A tyrosine on an exposed strand, with another tyrosine beside it and aspartates on either side, marked the site on the target, a DUF2513 domain-containing protein from Clostridium perfringens. The binder was a nanobody. All structures were modelled, and all effects on binding were computed estimates that no experiment has tested.

Target sequence: MRLNPDCIRDILLFVEDNTDYEKDCVSSDEILAALSNYDKNTLFYHISKMYSAELFDDVYYSDDEVDLVSSLSWTGHAYLDNIRDNNLWAKTKSAAGKFASISLPILIQKAADIATLSLSNS

Starting nanobody: QVQLQESGGGLVQAGGSLRLSCAASGYTSSIVQTGWYRQAPGKEREFVAAIYRRGRTKYADSVKGRFTISRDNAKNTVYLQMNSLKPEDTAVYYCAARLRGETRPGYWGQGTQVTVSS

Modelled complex:
């Protein structure tokens, strides 16, 4: 499945908004209900790839399916902060679209580069 | 590396109880969840229960209310208390550990037989 950058951003925003020190995880049921514009196969694929990219502190699995997603890791927060602005997000997607396939590590690096360049031009 | 050793299996009459133990050794600090699975002859292995590093638990519907998973961190041991056992619970029970970064359990015990006679 090709990575959908908007799906990744939507998952990050939802997890950020719904976790804190006391509620340190969200359930897959909560994610499926909130992000119902994506099917389960899409969401679970993205969550597992995002976990492999270290965007979450942890992901818990039950019967080989996503059960709980933890709060964002330090890397997850840094990436989301770089793409929260709609102008930077549009630039990040344009830069990622120049590749034959989207690599999540490359997407993370492009977002950081674009955010850094924006600060330099301000 | 993680090594897992199950114990506590055996023969029990229907309605009886058993407690399974899963002792972990090696790099146990990287374990983020431990689970129990079972496999009856001629059937696929099925999920039974899991305990997550932060203490939350998950159960298969077929065992909910009868089985309880728990953990003793000082002994690096996970337990499965099995009450109200049925002949349908007869299987080899496996302990499995999922390490940080894995999407599936990477380490499995050798299994312990549970046989429930009617």
């Amino acid at each position: 499945m090709r990575l959908n950058p908007d799906c990744i951003r939507d998952i990050l925003l939802f997890v950020e908004d719904n976790t804190d020190y006391e509620k340190d995880c969200v359930s897959s049921d909560e994610i499926l209900a909130a992000l119902s514009n994506y099917d389960k196969n899409t969401l679970f694929y993205h969550i597992s790839k995002m976990y492999s990219a270290e965007l979450f502190d942890d992901v818990y699995y039950s019967d080989d399916e996503v059960d709980l997603v933890s709060s964002l890791s330090w890397t997850g927060h840094a990436y989301l902060d770089n793409i929260r602005d709609n102008n930077l997000w549009a630039k990040t997607k344009s830069a990622a679209g120049k590749f034959a396939s989207i690599s999540l590590p490359i997407l993370i690096q492009k977002a950081a580069d674009i955010a850094t360049l924006s600060l330099s031009n301000s | 590396q993680v090594q897992l050793q199950e114990s506590g299996g055996g023969l029990v009459q229907a309605g009886g109880s058993l407690r399974l133990s899963c002792a972990a050794s090696g790099y146990t600090s990287s374990i983020v969840q431990t689970g129990w699975y079972r496999q009856a002859p001629g059937k696929e292995r099925e999920f039974v229960a899991a305990i997550y590093r932060r203490g939350r638990t998950k159960y298969a519907d077929s065992v909910k209310g009868r089985f309880t998973i728990s953990r003793d961190n000082a002994k690096n041991t996970v337990y499965l208390q099995m009450n109200s056992l049925k002949p349908e619970d007869t299987a080899v029970y496996y302990c499995a550990a999922r390490l940080r970064g894995e999407t599936r359990p990477g380490y499995w015990g050798q299994g312990t037989q549970v046989t429930v006679s009617s």

Residues were numbered sequentially along each chain, without an antibody scheme. The tyrosine pair was the target's Y60 and Y61. The binder's CDR2 loop lay against Y60 and reached the acidic D24, D58 and D67, while CDR1 and CDR3 met Y61. Each trial altered the working design, the best so far, and every substitution was in the binder.

Trial 1 changed Y to K at position 52, R to V at position 54 and R to P at position 98. As a result, much affinity was predicted to be lost. Y52 had packed on target Y60, D67 and L68, R54 had formed a salt bridge with target D24, and R98 had hydrogen-bonded to the backbone of target V59. The variant had no reliable pose, so no single cause could be identified, and it was dropped.

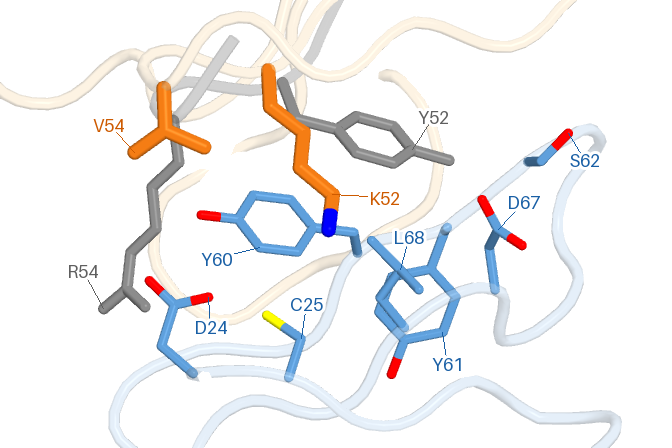
Y to K at position 52 and R to V at position 54, laid onto the earlier pose near target D24, Y60 and D67, with old side chains gray, new ones orange and target residues blue. The close-ups each come from a single predicted structure, whose polar contacts are dashed; a bond that most other predictions lack is treated as absent in the text.

Trial 2 changed Q to G at position 33, R to K at position 54 and R to H at position 104. These substitutions were predicted to be highly detrimental to binding and were discarded. Q33, in CDR1, had hydrogen-bonded to the backbone of target Y61, whereas R104 had only grazed target D64. Lysine preserved the charge at 54, but glycine left no side chain for the bond at 33. No convincing complex emerged.

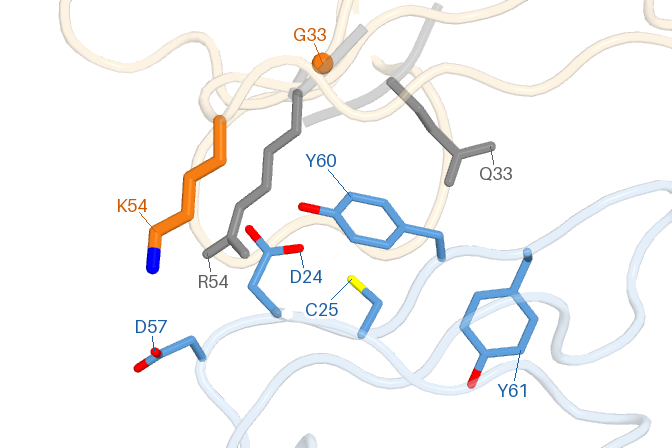
R to K at position 54 and Q to G at position 33, near target D24, Y60 and Y61.

Trial 3 changed R to L at position 53 and R to S at position 104. Carrying both, the binder was expected to bind much like the working design, which stayed in place. Position 53 traded a salt bridge with target D58 for packing on target Y60, and S104 made no steady contact. Neither arginine appeared essential.

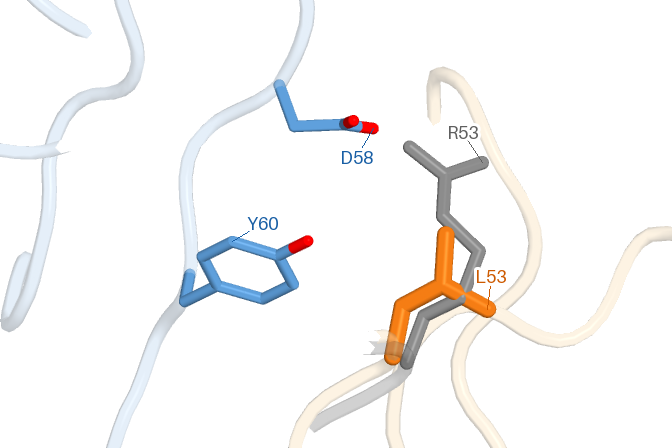
R to L at position 53, near target D58 and Y60.

Trial 4 changed R to Y at position 56, in CDR2. With this substitution, the complex was predicted to be more stable. The arginine had formed a salt bridge with target D24 and packed on target L68. Tyrosine hydrogen-bonded to D24 and packed on both L68 and target C25, so its ring probably suited this partly nonpolar patch better. The binder's R54 also gained a salt bridge with target D57, plus packing and a backbone hydrogen bond with target Y60. The variant became the working design.

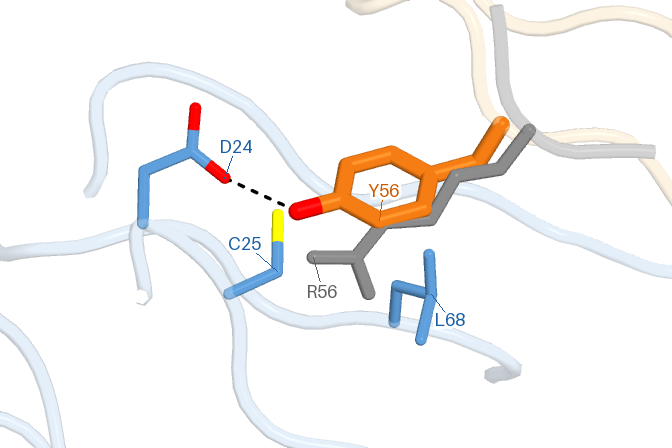
R to Y at position 56, near target D24, C25 and L68.

Trial 5 changed Q to L at position 33 and L to G at position 99. The predicted outlook for binding was strongly negative, and neither was kept. Q33 had packed on target Y60 and bonded to the Y61 backbone, a bond that leucine's side chain cannot make. L99 had no steady contact, though glycine might have loosened CDR3. Without a dependable pose, both explanations remained open.

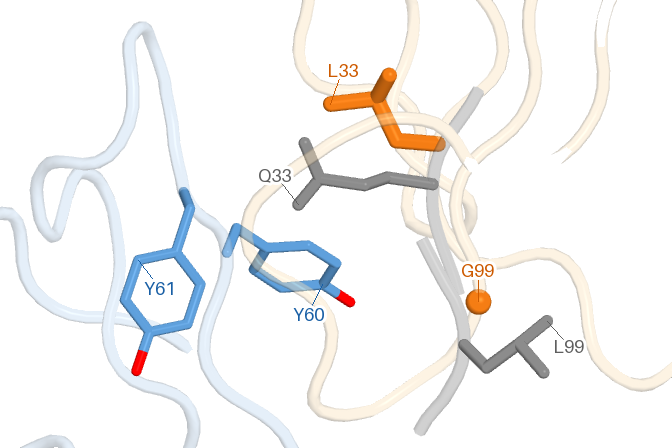
Q to L at position 33 and L to G at position 99, near target Y60 and Y61.

Trial 6 changed K to A at position 58 and T to I at position 103. This variant was predicted to bind more avidly than the working design, and replaced it. Alanine gave up lysine's salt bridge with target D67 and only brushed that residue and target S62. I103 packed on target Y61 as threonine had, perhaps more favorably for being larger and nonpolar. The binder's R104 also gained a salt bridge with target D64. The credit could not be divided between the substitutions.

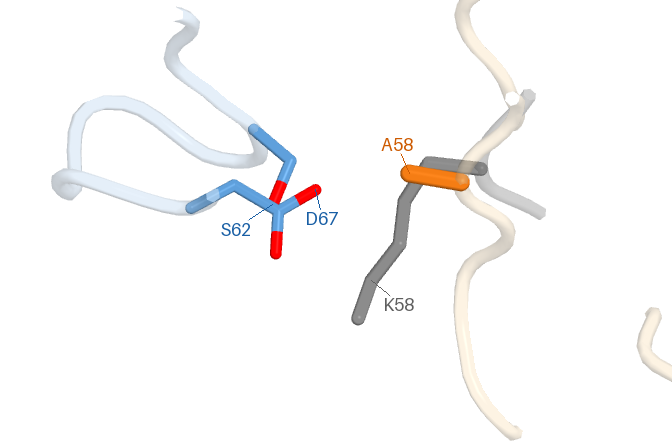
K to A at position 58, near target S62 and D67.

Trial 7 changed Y to F at position 52 and G to R at position 101. Computed affinity fell as a result, and both were rejected. Phenylalanine kept the packing on target Y60, D67 and L68 but lacked the hydroxyl that had bonded to D67. Position 101 exchanged its backbone hydrogen bond to target Y51 for a salt bridge with target E54. The new charge pair apparently did not make up for the lost bonds.

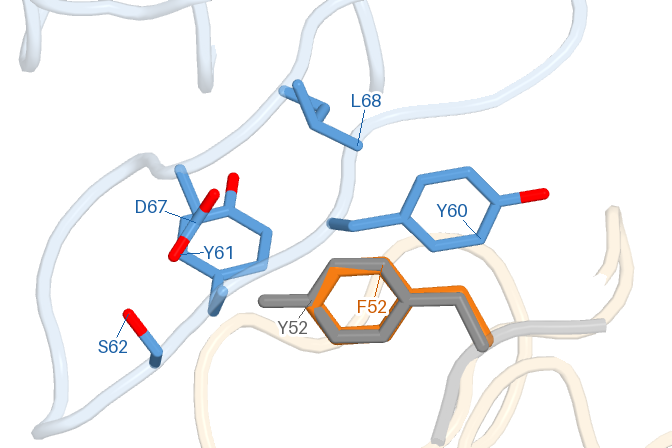
Y to F at position 52, near target Y60, D67 and L68.

Trial 8 changed T to I at position 28, R to M at position 98 and G to L at position 101. Applied together, they were predicted to benefit binding, and all entered the working design. Position 28 made no steady contact either way. M98 lost the bond to the target's V59 backbone but still packed on target Y61. L101 kept the backbone bond to target Y51 and added packing on Y51 and E54, plausibly covering surface that glycine had left bare. Elsewhere, the binder's R100 gained a salt bridge with target E54, Q33 and R54 gained packing on target Y60 and D24 respectively, and R104 lost its packing on target D64.

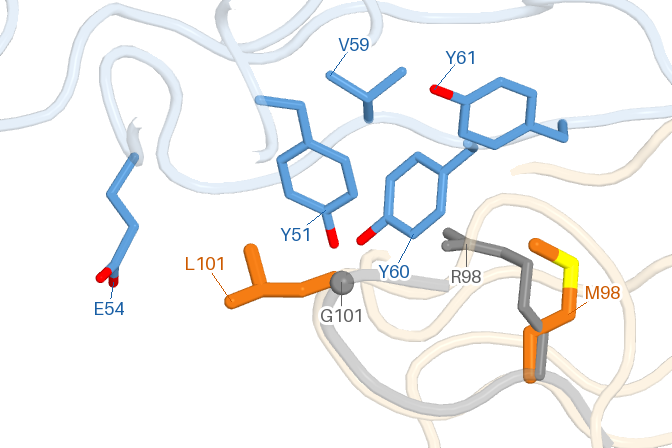
R to M at position 98 and G to L at position 101, near target Y51, E54 and Y61.

Trial 9 changed R to M at position 53 and R to S at position 100. The binder carrying them was expected to bind far worse, and was set aside. The arginines had paired with target D58 and E54 respectively, and the variant could not be placed with confidence. Since leucine had been tolerated at 53, position 100 was the likelier cause.

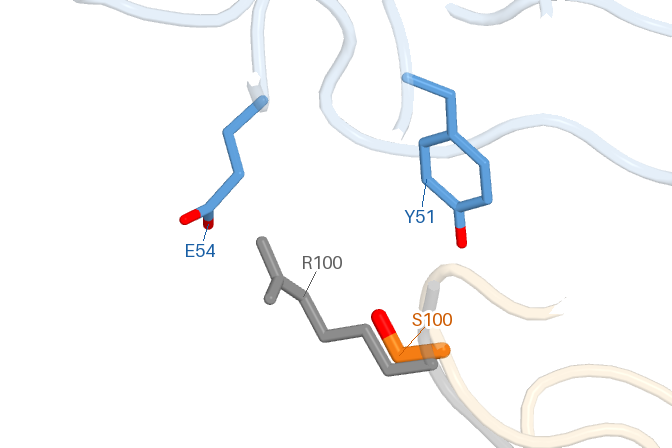
R to S at position 100, laid onto the earlier pose near target Y51 and E54.

Trial 10 changed Q to R at position 33, M to R at position 98 and I to T at position 103. Once the binder acquired these, the modelled complex was much less stable, and none was retained. All three original residues had contacted target Y61, and no credible pose remained. R98 and T103 had been compatible with binding in earlier models, which cast suspicion on R33 without isolating it.

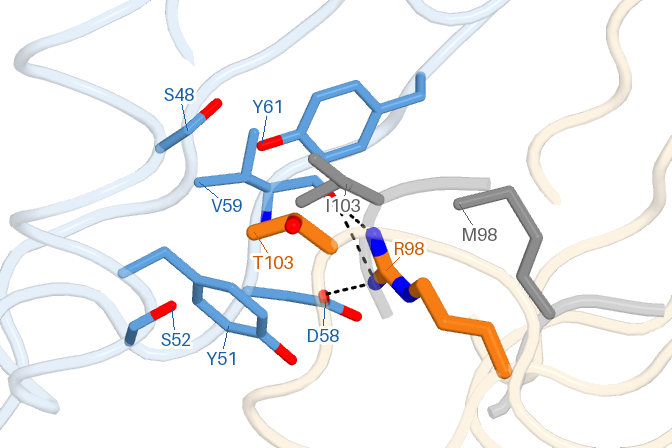
I to T at position 103 and M to R at position 98, near target Y51, V59 and Y61.

Trial 11 changed Q to I at position 33, M to F at position 98 and R to Y at position 100. The computed binding outlook was very poor, so the working design stood. Isoleucine could not repeat glutamine's bond to the target's Y61 backbone, phenylalanine put a rigid ring where methionine had packed on Y61, and tyrosine removed the charge facing target E54. No trustworthy pose showed which mattered most.

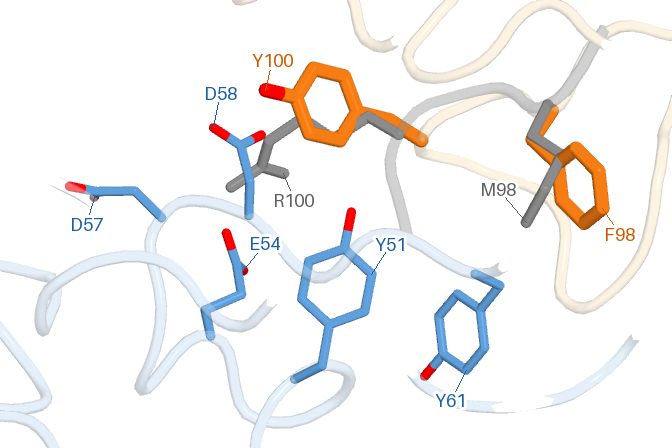
R to Y at position 100 and M to F at position 98, laid onto the earlier pose near target E54 and Y61.

Trial 12 changed Y to R at position 56 and R to L at position 100. The variant was predicted to bind far less avidly and was abandoned. R56 restored the salt bridge with target D24 but lost the packing on target C25. L100 gave up the bridge with target E54 and hardly reached target Y51, D57 and D58. The binder's Q33 packing and R54 backbone bond with target Y60 also disappeared.

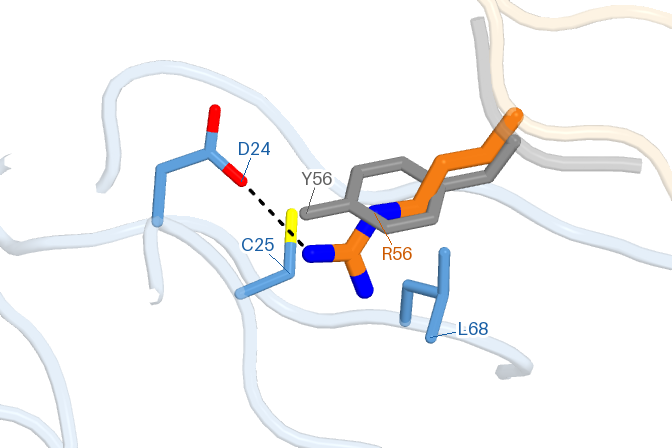
Y to R at position 56, near target D24, C25 and L68.

Trial 13 changed Y to R at position 52 and R to F at position 100. The result was a predicted loss of affinity, and neither was adopted. R52 still packed on target Y60, formed a salt bridge with D67 and bonded to the Y61 backbone, but no longer touched L68. F100 packed on target Y51 and E54 in place of the salt bridge. The binder's Q33 and R54 lost the same contacts as in the preceding trial, and the new interactions seemed insufficient compensation.

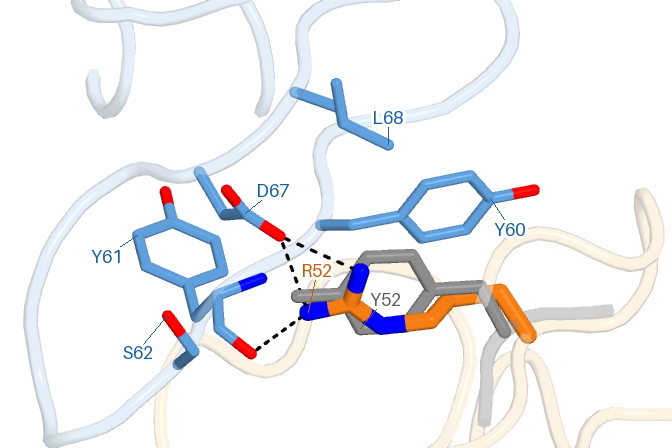
Y to R at position 52, near target Y60, Y61, D67 and L68.

Trial 14 changed M to P at position 98. This substitution was predicted to harm binding severely, and methionine stayed. Packing on target Y61 vanished, the pose shifted, and the binder's L101 lost its backbone bond to target Y51. Proline constrains the backbone and probably distorted CDR3, besides lacking the reach of methionine or arginine.

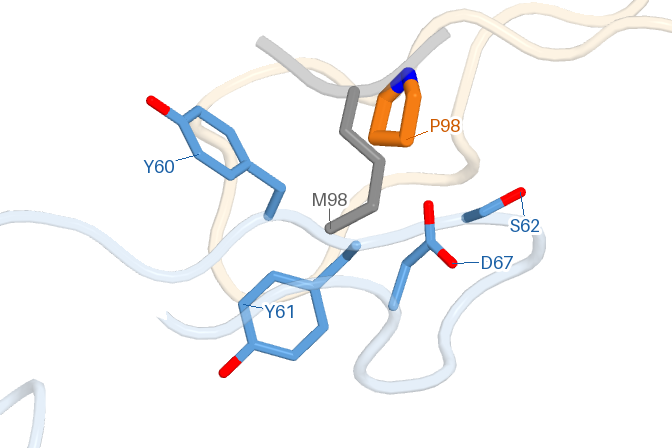
M to P at position 98, with the old binder laid onto the new pose near target Y60 and Y61.

Trial 15 changed Y to T at position 52, Y to I at position 56 and L to G at position 101. With these, the binder was expected to bind much more weakly, and all were discarded. They removed the rings that had packed around target L68 and the side chain covering target Y51. So much lost packing might have explained why no reliable pose was found.

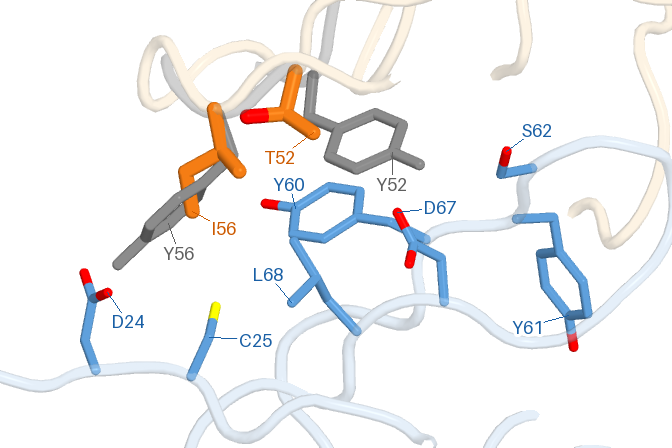
Y to T at position 52 and Y to I at position 56, near target D24, Y60, D67 and L68.

Trial 16 changed I to T at position 28. The complex was predicted to be about as stable as before, and isoleucine was kept. Neither residue made steady contact with the target, so the gain in trial 8 probably came from position 98, position 101 or both.

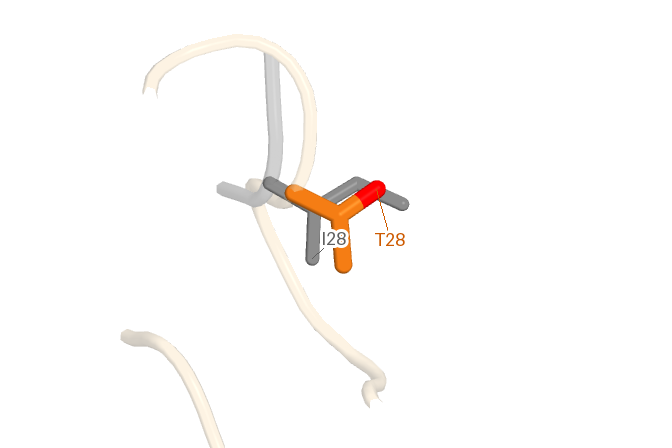
I to T at position 28, with no target residue close enough to be drawn.

Trial 17 changed Y to N at position 56. The predicted outlook for binding was sharply unfavorable, and tyrosine remained. It had bonded to target D24 while packing on C25 and L68. Asparagine can also donate a hydrogen bond, yet the variant had no convincing pose, suggesting that this position needed length and packing surface, which arginine had partly supplied.

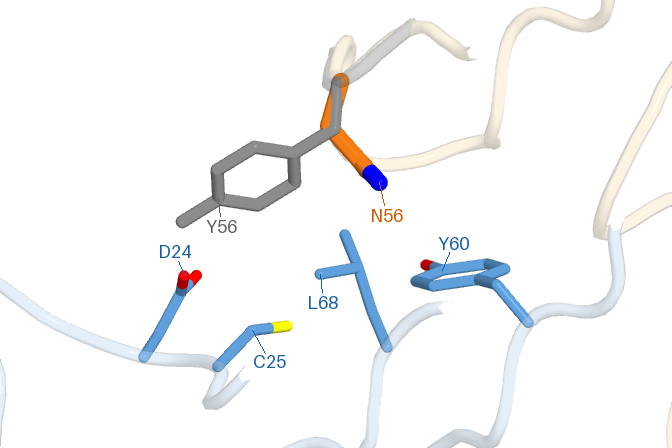
Y to N at position 56, laid onto the earlier pose near target D24, C25 and L68.

Trial 18 changed R to K at position 53. This variant was expected to bind about as well as the working design, which was retained. Lysine only skimmed target D58 and Y60, where arginine had formed a salt bridge with D58. As in trial 3, that bridge seemed to contribute little.

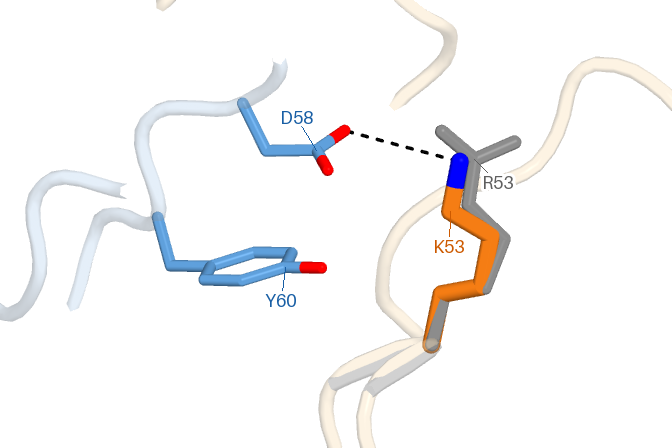
R to K at position 53, near target D58 and Y60.

The best design overall came from trial 8. It carried I28, Y56, A58, M98, L101 and I103, had a confidently modelled interface, and was predicted to bind far better than the starting nanobody.

Final sequence: QVQLQESGGGLVQAGGSLRLSCAASGYISSIVQTGWYRQAPGKEREFVAAIYRRGYTAYADSVKGRFTISRDNAKNTVYLQMNSLKPEDTAVYYCAAMLRLEIRPGYWGQGTQVTVSS

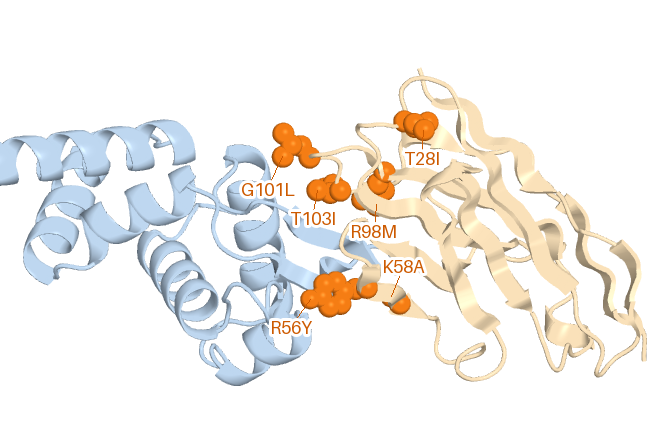
The final complex, with the target pale blue, the binder pale orange and side chains that differ from the start as orange spheres.

For this target, the predictions favored packing around its tyrosines, supported by well-placed polar bonds. In CDR2, they favored tyrosine at 56, against target D24, C25 and L68, and at 52, against target Y60, D67 and L68. In CDR3, they favored nonpolar side chains, with M98 and I103 on target Y61 and L101 on target Y51, although each arrived alongside other substitutions. Q33, bonded to the target's Y61 backbone, and R54 and R100, facing target acids, appeared worth preserving. Every variant that replaced one of these or Y52 fared worse, though never with that substitution alone.

The acidic surface did not reward positive charge everywhere in the models: the binder's salt bridges from positions 53, 56 and 58 were dispensable, and position 28 mattered little. The clearest things to avoid were proline at 98 and a short polar residue such as asparagine at 56.